The target is a DUF6664 domain-containing protein from Eubacteriales.

Target sequence: MAKDLSFSTFLDEYDTDFFDYLSKTSTACHSETRYKELTEKIKTLYEQYPNVRKVLDVDRPCELSAEECTALSEVLKCKNEIANLELKEVYFKGCIDCVSYLKKLSIL

Starting nanobody binder, numbered sequentially: QLQLVESGGGLVQAGGSLRLSCTASGSTGDAGWFRQGPGKEREFVAYIFSANGSTYYADSVKGRFTISRDNAKNTLYLQMNSLKSEDTAVYYCAAELSAFLQETVWGKGTRVTVSS

Computed backbone of the complex, before any changes:
């Protein structure tokens, strides 16, 4: 008799909303000094260059000066570094959750 | 999925005050308020950063509007004082999930009408 091996993932505990699970997991880095530094840099750039914020929030063509383009690039670099910090948290949480899952299944 | 529900909109006299609320179904990162007036593009109003709680505002509302949040209730607020007819708009709450997800979640909006 063939048994249908339907494996529960560690995501099953979070009531089927994968984006909510990822969002909660990624916020673990938000208390880190580097995260706070990057967030403050983004805020300062938005205060100095309001058109950078506008271009990111409005899905329409916008002319930017060379200085504003440089500021936009810096905001994007900060956001990319934040994303890397968040991804690291998600990766290790996945590793930890897998251990708990294997224990639940009595494989470990 | 994360859901945002705005409330507190209504009709108010110029010079009056309103407080808008945005209740999230779960934790959010950075969040803010935007608005869209009749025949206009959606525009930024106010924003709060989750990491340090710092805020920034559009020039048109500085000194009159205050953004705040209550993390225990997953609720974002916008206190609007000294309202002008130019503040008439649908006000939207927005929250970022995370930087790597690159997704902003929007509420459906709450209407504010300022009459003279």
């Amino acid at each position: 008799m063939a048994k249908d091996l339907s494996f529960s993932t560690f995501l099953d505990e979070y009531d089927t909303d994968f984006f909510d699970y990822l969002s909660k997991t990624s916020t673990a880095c938000h208390s880190e000094t580097r995260y706070k530094e990057l967030t403050e840099k983004i805020k300062t750039l938005y205060e100095q260059y309001p058109n950078v914020r506008k271009v990111l929030d409005v899905d329409r063509p916008c002319e930017l000066s060379a200085e504003e383009c440089t500021a936009l690039s810096e905001v994007l670099k900060c956001k990319n570094e934040i994303a890397n910090l968040e991804l690291k948290e998600v990766y290790f949480k996945g590793c930890i959750d897998c251990v708990s899952y294997l224990k639940k299944l009595s494989i470990l | 999925q994360l859901q945002l529900v705005e409330s507190g909109g209504g009709l108010v006299q110029a010079g009056g005050s309103l407080r808008l609320s945005c209740t999230a179904s779960g934790s959010t990162g950075d969040a803010g308020w935007f608005r869209q007036g009749p025949g206009k593009e959606r525009e930024f109003v106010a924003y709060i950063f989750s990491a340090n709680g710092s805020t920034y505002y559009a020039d048109s509302v500085k000194g009159r509007f205050t953004i705040s949040r209550d993390n225990a209730k997953n609720t974002l607020y916008l206190q609007m004082n000294s309202l002008k007819s130019e503040d008439t708009a649908v006000y939207y709450c927005a929250a970022e999930l995370s930087a790597f997800l690159q997704e902003t979640v929007w509420g459906k909006g709450t209407r504010v009408t300022v009459s003279s």

All structures and binding effects described here are computed, not measured.

## Design 1: A51T

Problem: Binder A51 rests against target Y35. Is A51T neutral for binding?

Solution: Yes, it is predicted to be neutral, so the starting design remains the current lead. Threonine touches target H30, Y35 and K36 and hydrogen-bonds to T39, but the added contacts bring no clear gain.

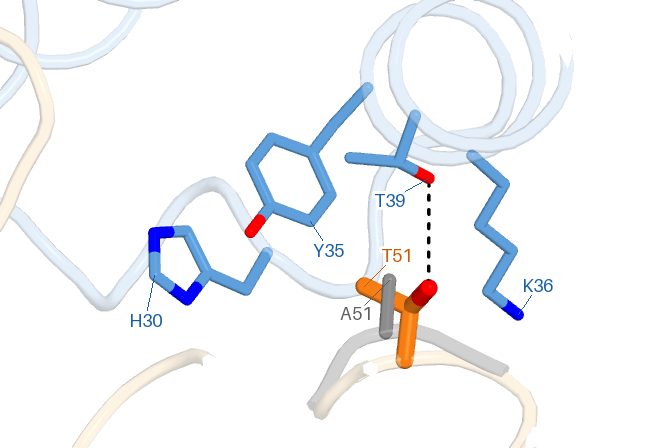
A51T beside target H30, Y35, K36 and T39, with the old side chain gray, the new one orange and target residues blue. Only one of the repeated predictions is pictured each time, with dashes for its possible hydrogen bonds; the text counts only contacts that most of the models share.

## Design 2: E96Q

Problem: Binder E96 forms a salt bridge with target K79. How would binding shift with E96Q?

Solution: It would likely weaken, so E96 stays. The variant has no reliable modelled pose, but losing the negative charge probably costs attraction to the target.

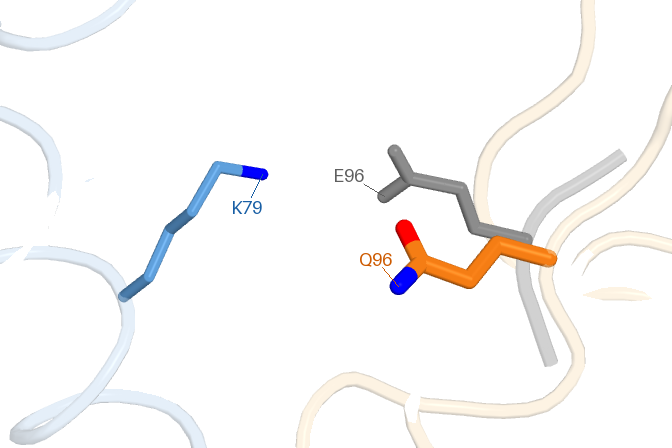
E96Q beside target K79.

## Design 3: A99V

Problem: Binder A99 touches target I82 and A83, and its backbone hydrogen-bonds to E86. Is the binder improved by A99V?

Solution: It appears so in the prediction, and this becomes the current lead. Valine keeps the backbone bond and meets target K79 and I82, perhaps covering more nonpolar surface. Binder S98 gains hydrogen bonds to target S26 and E86, binder E96 switches its salt bridge from target K79 to R53, and binder A51 leaves target Y35.

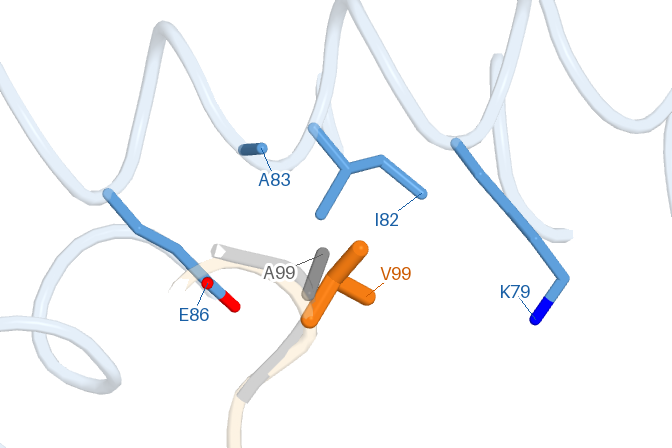
A99V beside target K79, I82, A83 and E86.

## Design 4: A51D

Problem: Binder A51 now lies against target K36. Does A51D impair binding?

Solution: Yes, predicted binding is impaired, and alanine stays. The pose is uncertain, but stripping water from aspartate may cost more than the nearby lysine repays.

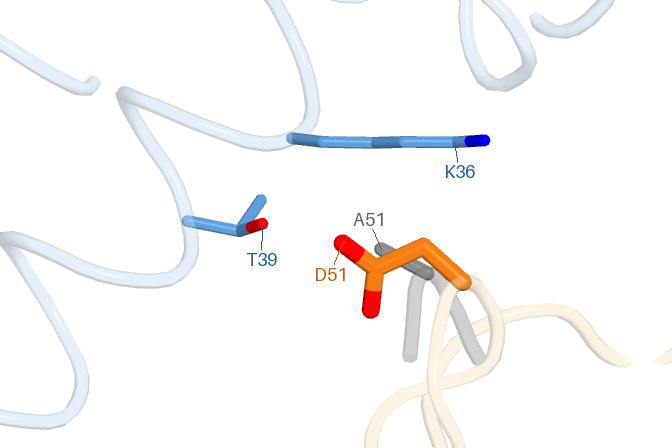
A51D beside target K36 and T39.

## Design 5: F49H

Problem: Binder F49 leans on target K43. Is F49H a neutral change?

Solution: No, it is predicted to be highly detrimental and is dropped. No dependable pose emerges. The smaller, more polar ring may suit the lysine's hydrocarbon stem poorly.

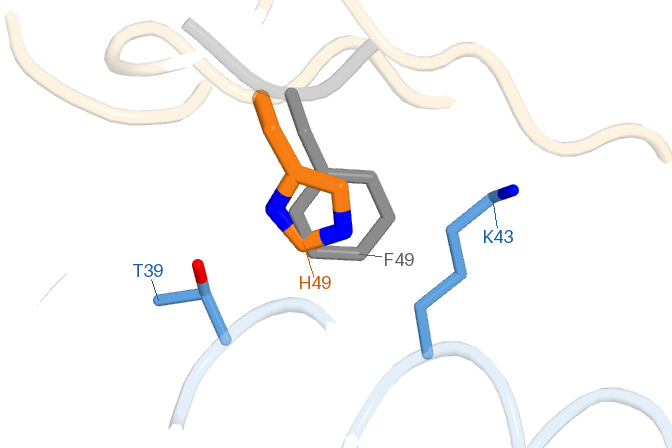
F49H beside target T39 and K43.

## Design 6: E103K

Problem: Binder E103 contacts target F19 and hydrogen-bonds to S23. How would binding respond to E103K?

Solution: It would probably not shift, and the current lead stands. Lysine only grazes target F19. Binder E96 and S98 lose bonds to target R53 and E86, perhaps offset by binder A51 and T55 engaging target Y35 and K43.

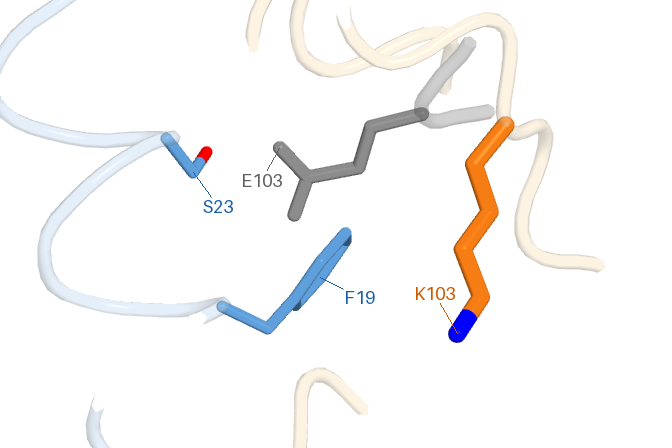
E103K beside target F19 and S23.

## Design 7: F49T

Problem: Binder F49 sits against target K43. Does F49T make a better binder?

Solution: It appears not; predicted binding worsens sharply, and F49 stays. The variant cannot be placed reliably, but threonine is probably too short to replace the ring.

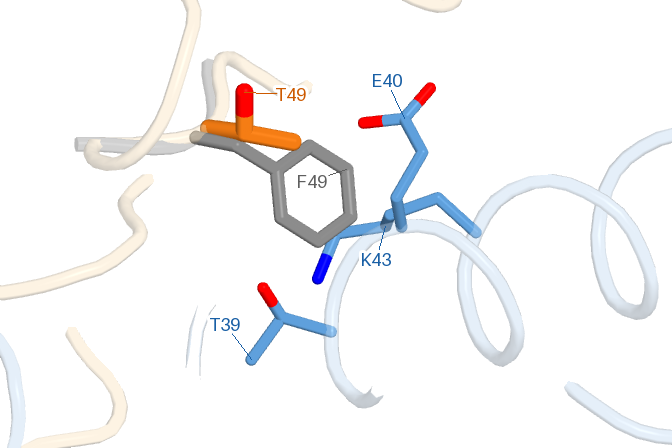
F49T beside target T39, E40 and K43.

## Design 8: E103Y

Problem: Binder E103 still meets target F19 and S23. Does E103Y impair binding?

Solution: No; predicted binding is about the same, so the current lead holds. Tyrosine touches target F19 and hydrogen-bonds to D20. Binder A51, T55 and S98 gain contacts, but binder E96 loses its salt bridge to target R53, which may even things out.

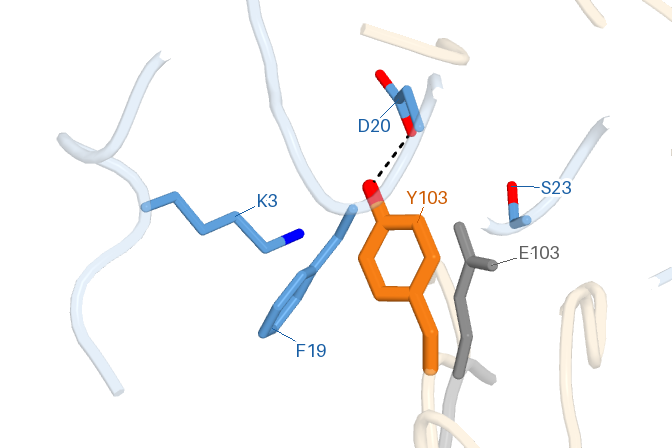
E103Y beside target K3, F19, D20 and S23.

## Design 9: Y47A

Problem: Binder Y47 only brushes target R53. Is Y47A neutral for binding?

Solution: No, the computed loss is large, and Y47 stays. There is no trustworthy pose, and so slight a contact does not explain the result. The ring may support neighboring binder residues.

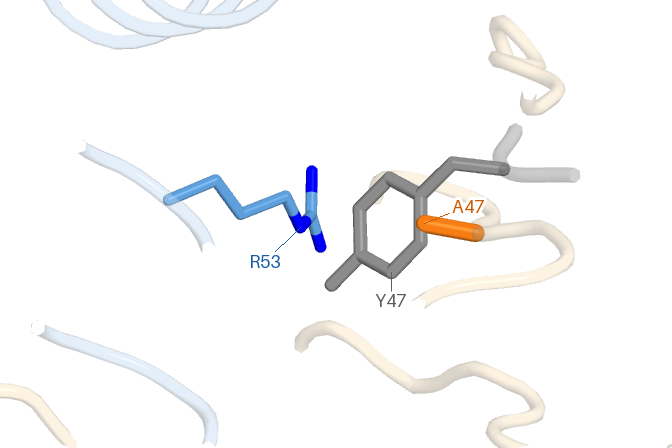
Y47A beside target R53.

## Design 10: T55D

Problem: Binder T55 skims target K43 and E47. How would binding shift with T55D?

Solution: It would probably not shift, leaving the current lead in place. Aspartate also hardly reaches those residues, which may be why its charge is tolerated. Binder Y56 loses a hydrogen bond to target R53.

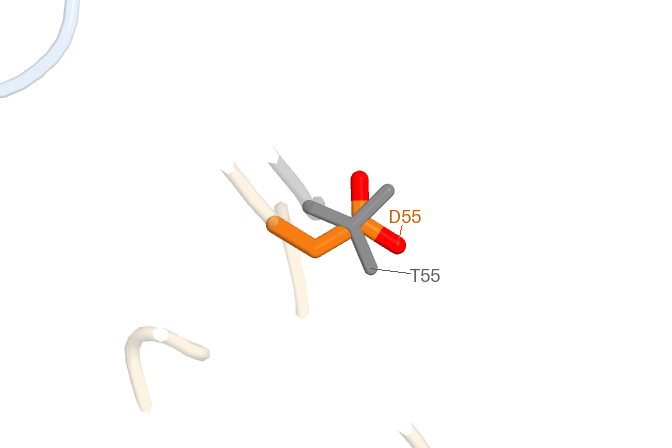
T55D, with no target residue close enough to draw.

## Design 11: N52T

Problem: Binder N52 hydrogen-bonds to target E40. Is the binder improved by N52T?

Solution: The prediction says so, and N52T/A99V becomes the current lead. Threonine keeps the bond and nestles against target K36 and E40, while binder S54 also bonds to E40 and binder A51 regains target Y35. This closer fit seems to outweigh binder E96 losing its salt bridge and binder E103 loosening from target F19 and S23.

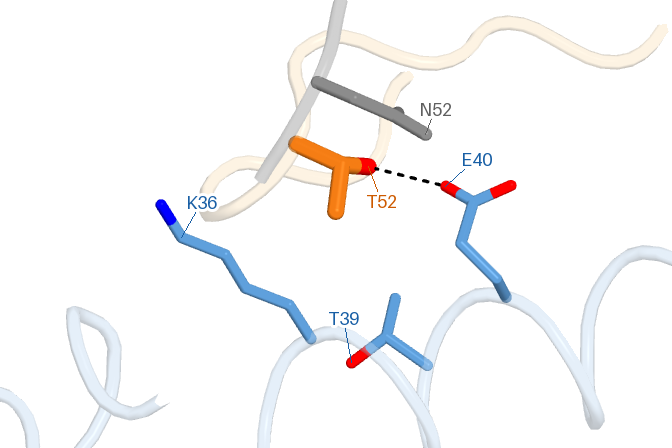
N52T beside target K36, T39 and E40.

## Design 12: F49P

Problem: Binder F49 now covers target T39 and K43. Does F49P impair binding?

Solution: Yes, predicted binding is severely impaired, and the mutation is dropped. No reliable pose is found. Proline removes the aromatic surface and may distort the backbone.

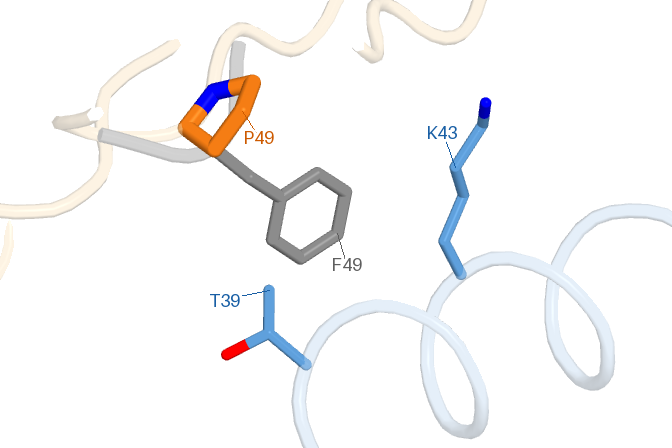
F49P laid onto the earlier design's pose, beside target T39 and K43.

## Design 13: F100E

Problem: Binder F100 sits among target L22, A83, E86, L87 and V90, with a backbone hydrogen bond to E86. Is F100E neutral?

Solution: No, it is predicted to be very harmful, so F100 stays. The pose is unresolved, but a negative charge probably fits badly in a largely hydrophobic pocket beside target E86.

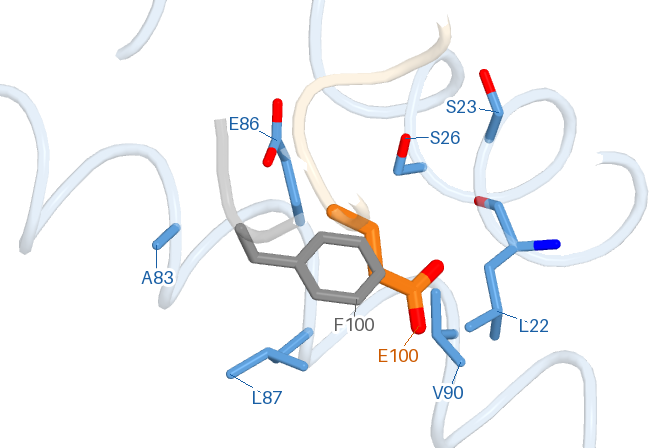
F100E laid onto the earlier design's pose, among target L22, S23, S26, A83, E86, L87 and V90.

## Design 14: F100I

Problem: Binder F100 occupies that same pocket. How would binding respond to F100I?

Solution: It would probably not shift, and the current lead is kept. Isoleucine retains the backbone bond and contacts target S26, A83, E86 and L87, while binder E96 regains its bridge to target R53. Hydrophobic bulk seems to matter more here than aromaticity.

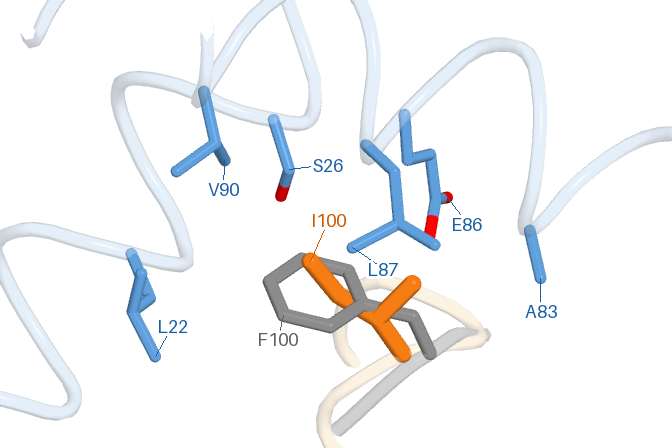
F100I among target L22, S26, A83, E86, L87 and V90.

## Design 15: F49E

Problem: Binder F49 rests on target T39 and K43. Is the binder improved by F49E?

Solution: It appears not; modelled binding is far worse, with no dependable pose, and F49 stays. A possible charge pair with the lysine seems no substitute for a broad nonpolar ring.

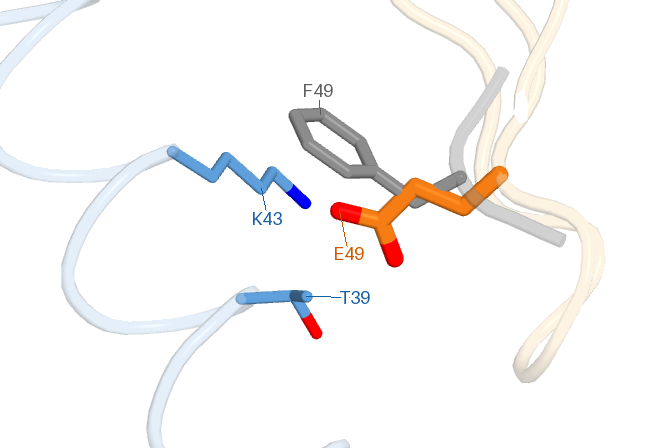
F49E beside target T39 and K43.

## Design 16: T55A

Problem: Binder T55 lightly touches target K43 and E47. Does T55A impair binding?

Solution: No; predicted binding is essentially unchanged, and the current lead stands. The backbones of binder A55 and L97 hydrogen-bond to target K43 and S23, respectively. The side chain here seems to contribute little.

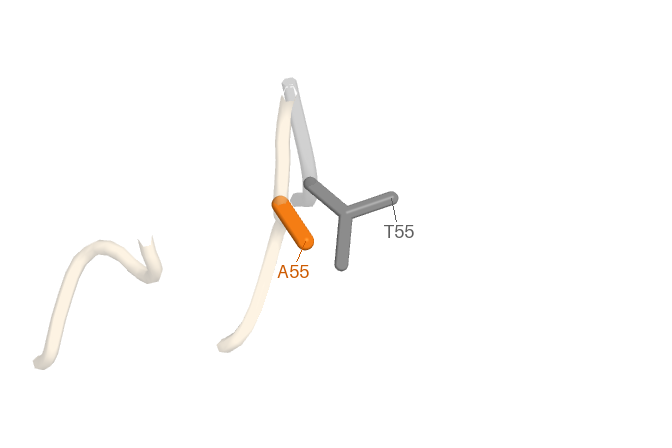
T55A, with no target residue near enough to show.

## Design 17: A51V

Problem: Binder A51 contacts target H30 and Y35. Is A51V a neutral change?

Solution: No, predicted binding falls steeply, so alanine stays. Valine keeps both contacts and adds target K36, which does not explain the loss. Perhaps extra bulk carries a cost that the similarly sized threonine offsets with its hydrogen bond.

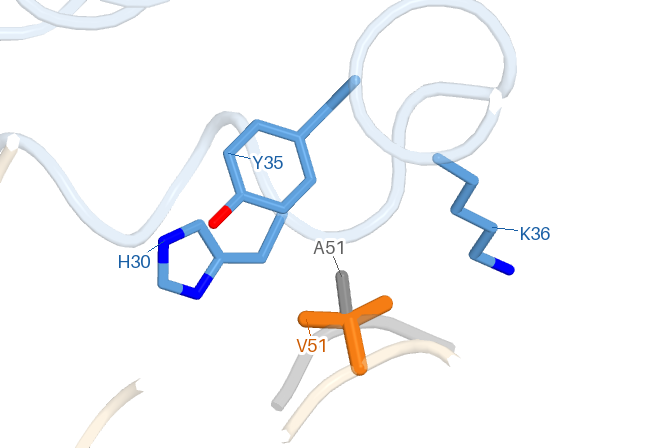
A51V beside target H30, Y35 and K36.

## Design 18: S54A

Problem: Binder S54 hydrogen-bonds to target E40 and touches K43. How would binding shift with S54A?

Solution: It would likely weaken, so serine stays. Alanine still meets target K43, but both it and binder T52 lose target E40, and binder Y47 loses target R53. New hydrogen bonds from binder D30 and E103 apparently cannot compensate.

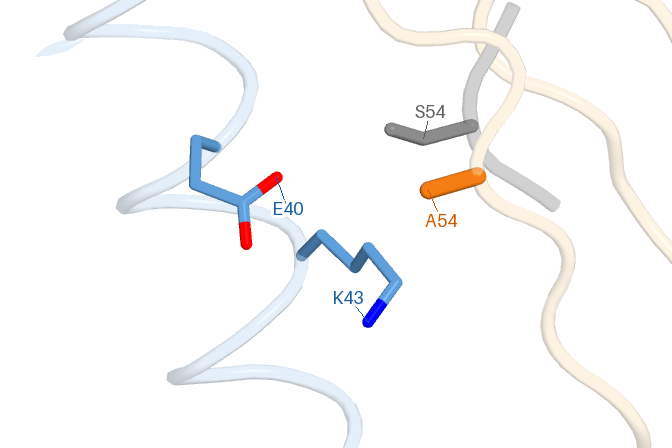
S54A beside target E40 and K43.

## Design 19: E103K

Problem: In the current lead, binder E103 only grazes target F19. Is this binder improved by E103K?

Solution: It appears so in the prediction, and the mutation is kept. Lysine also scarcely reaches target F19, but binder Q1 meets target T16, and the backbones of binder L2 and S98 hydrogen-bond to target D20 and S23. The benefit may be indirect. Unlike in design 6, the glutamate has no bond to target S23 to give up.

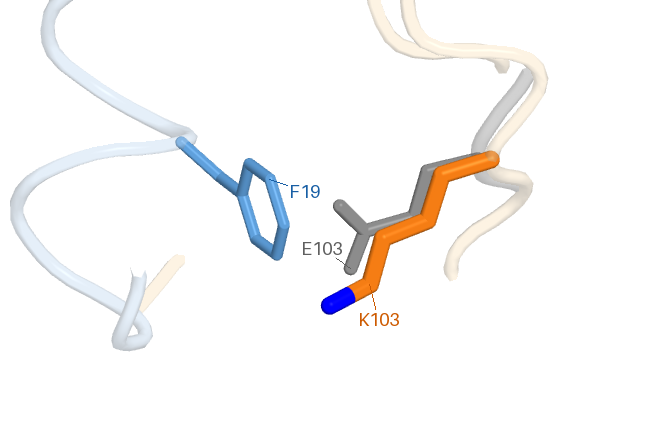
E103K beside target F19.

## The resulting binder

The best design overall is N52T/A99V/E103K. It is predicted to bind far better than the start, with moderate confidence in its modelled interface.

Final sequence: QLQLVESGGGLVQAGGSLRLSCTASGSTGDAGWFRQGPGKEREFVAYIFSATGSTYYADSVKGRFTISRDNAKNTLYLQMNSLKSEDTAVYYCAAELSVFLQKTVWGKGTRVTVSS

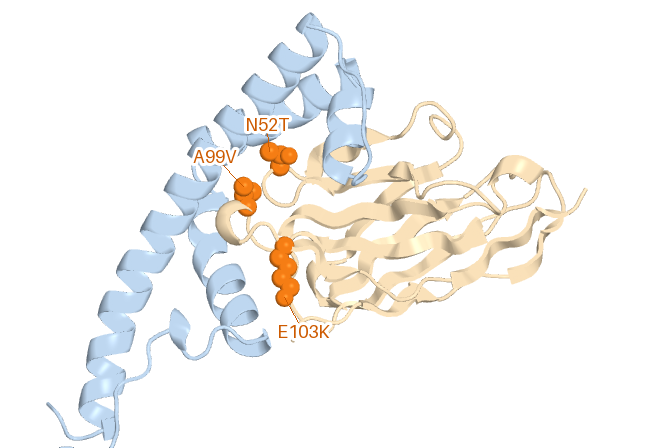
The final complex, with the target pale blue, the binder pale orange and the mutated side chains as orange spheres.

## What does this target want from a binder?

The predictions favor hydrophobic side chains at binder positions 99 to 101, set against the target's helices. Valine at 99 meets target K79 and I82, phenylalanine or isoleucine at 100 fills the pocket around target A83 and L87, and the untested L101 covers target F19 and L22. The backbones at 99 and 100 hydrogen-bond to target E86.

They also favor binder F49 against target T39 and K43, the small hydroxyl-bearing T52 and S54 around target E40, and binder Y47 near target R53. Binder position 51 suits alanine or threonine, and 96 does better with glutamate than glutamine. Position 55 is tolerant, while lysine at 103 helps only once T52 is present.

The changes to avoid, by these predictions, are replacing binder F49, trimming Y47 or S54 to alanine, placing glutamate at 100, and putting valine or aspartate at 51.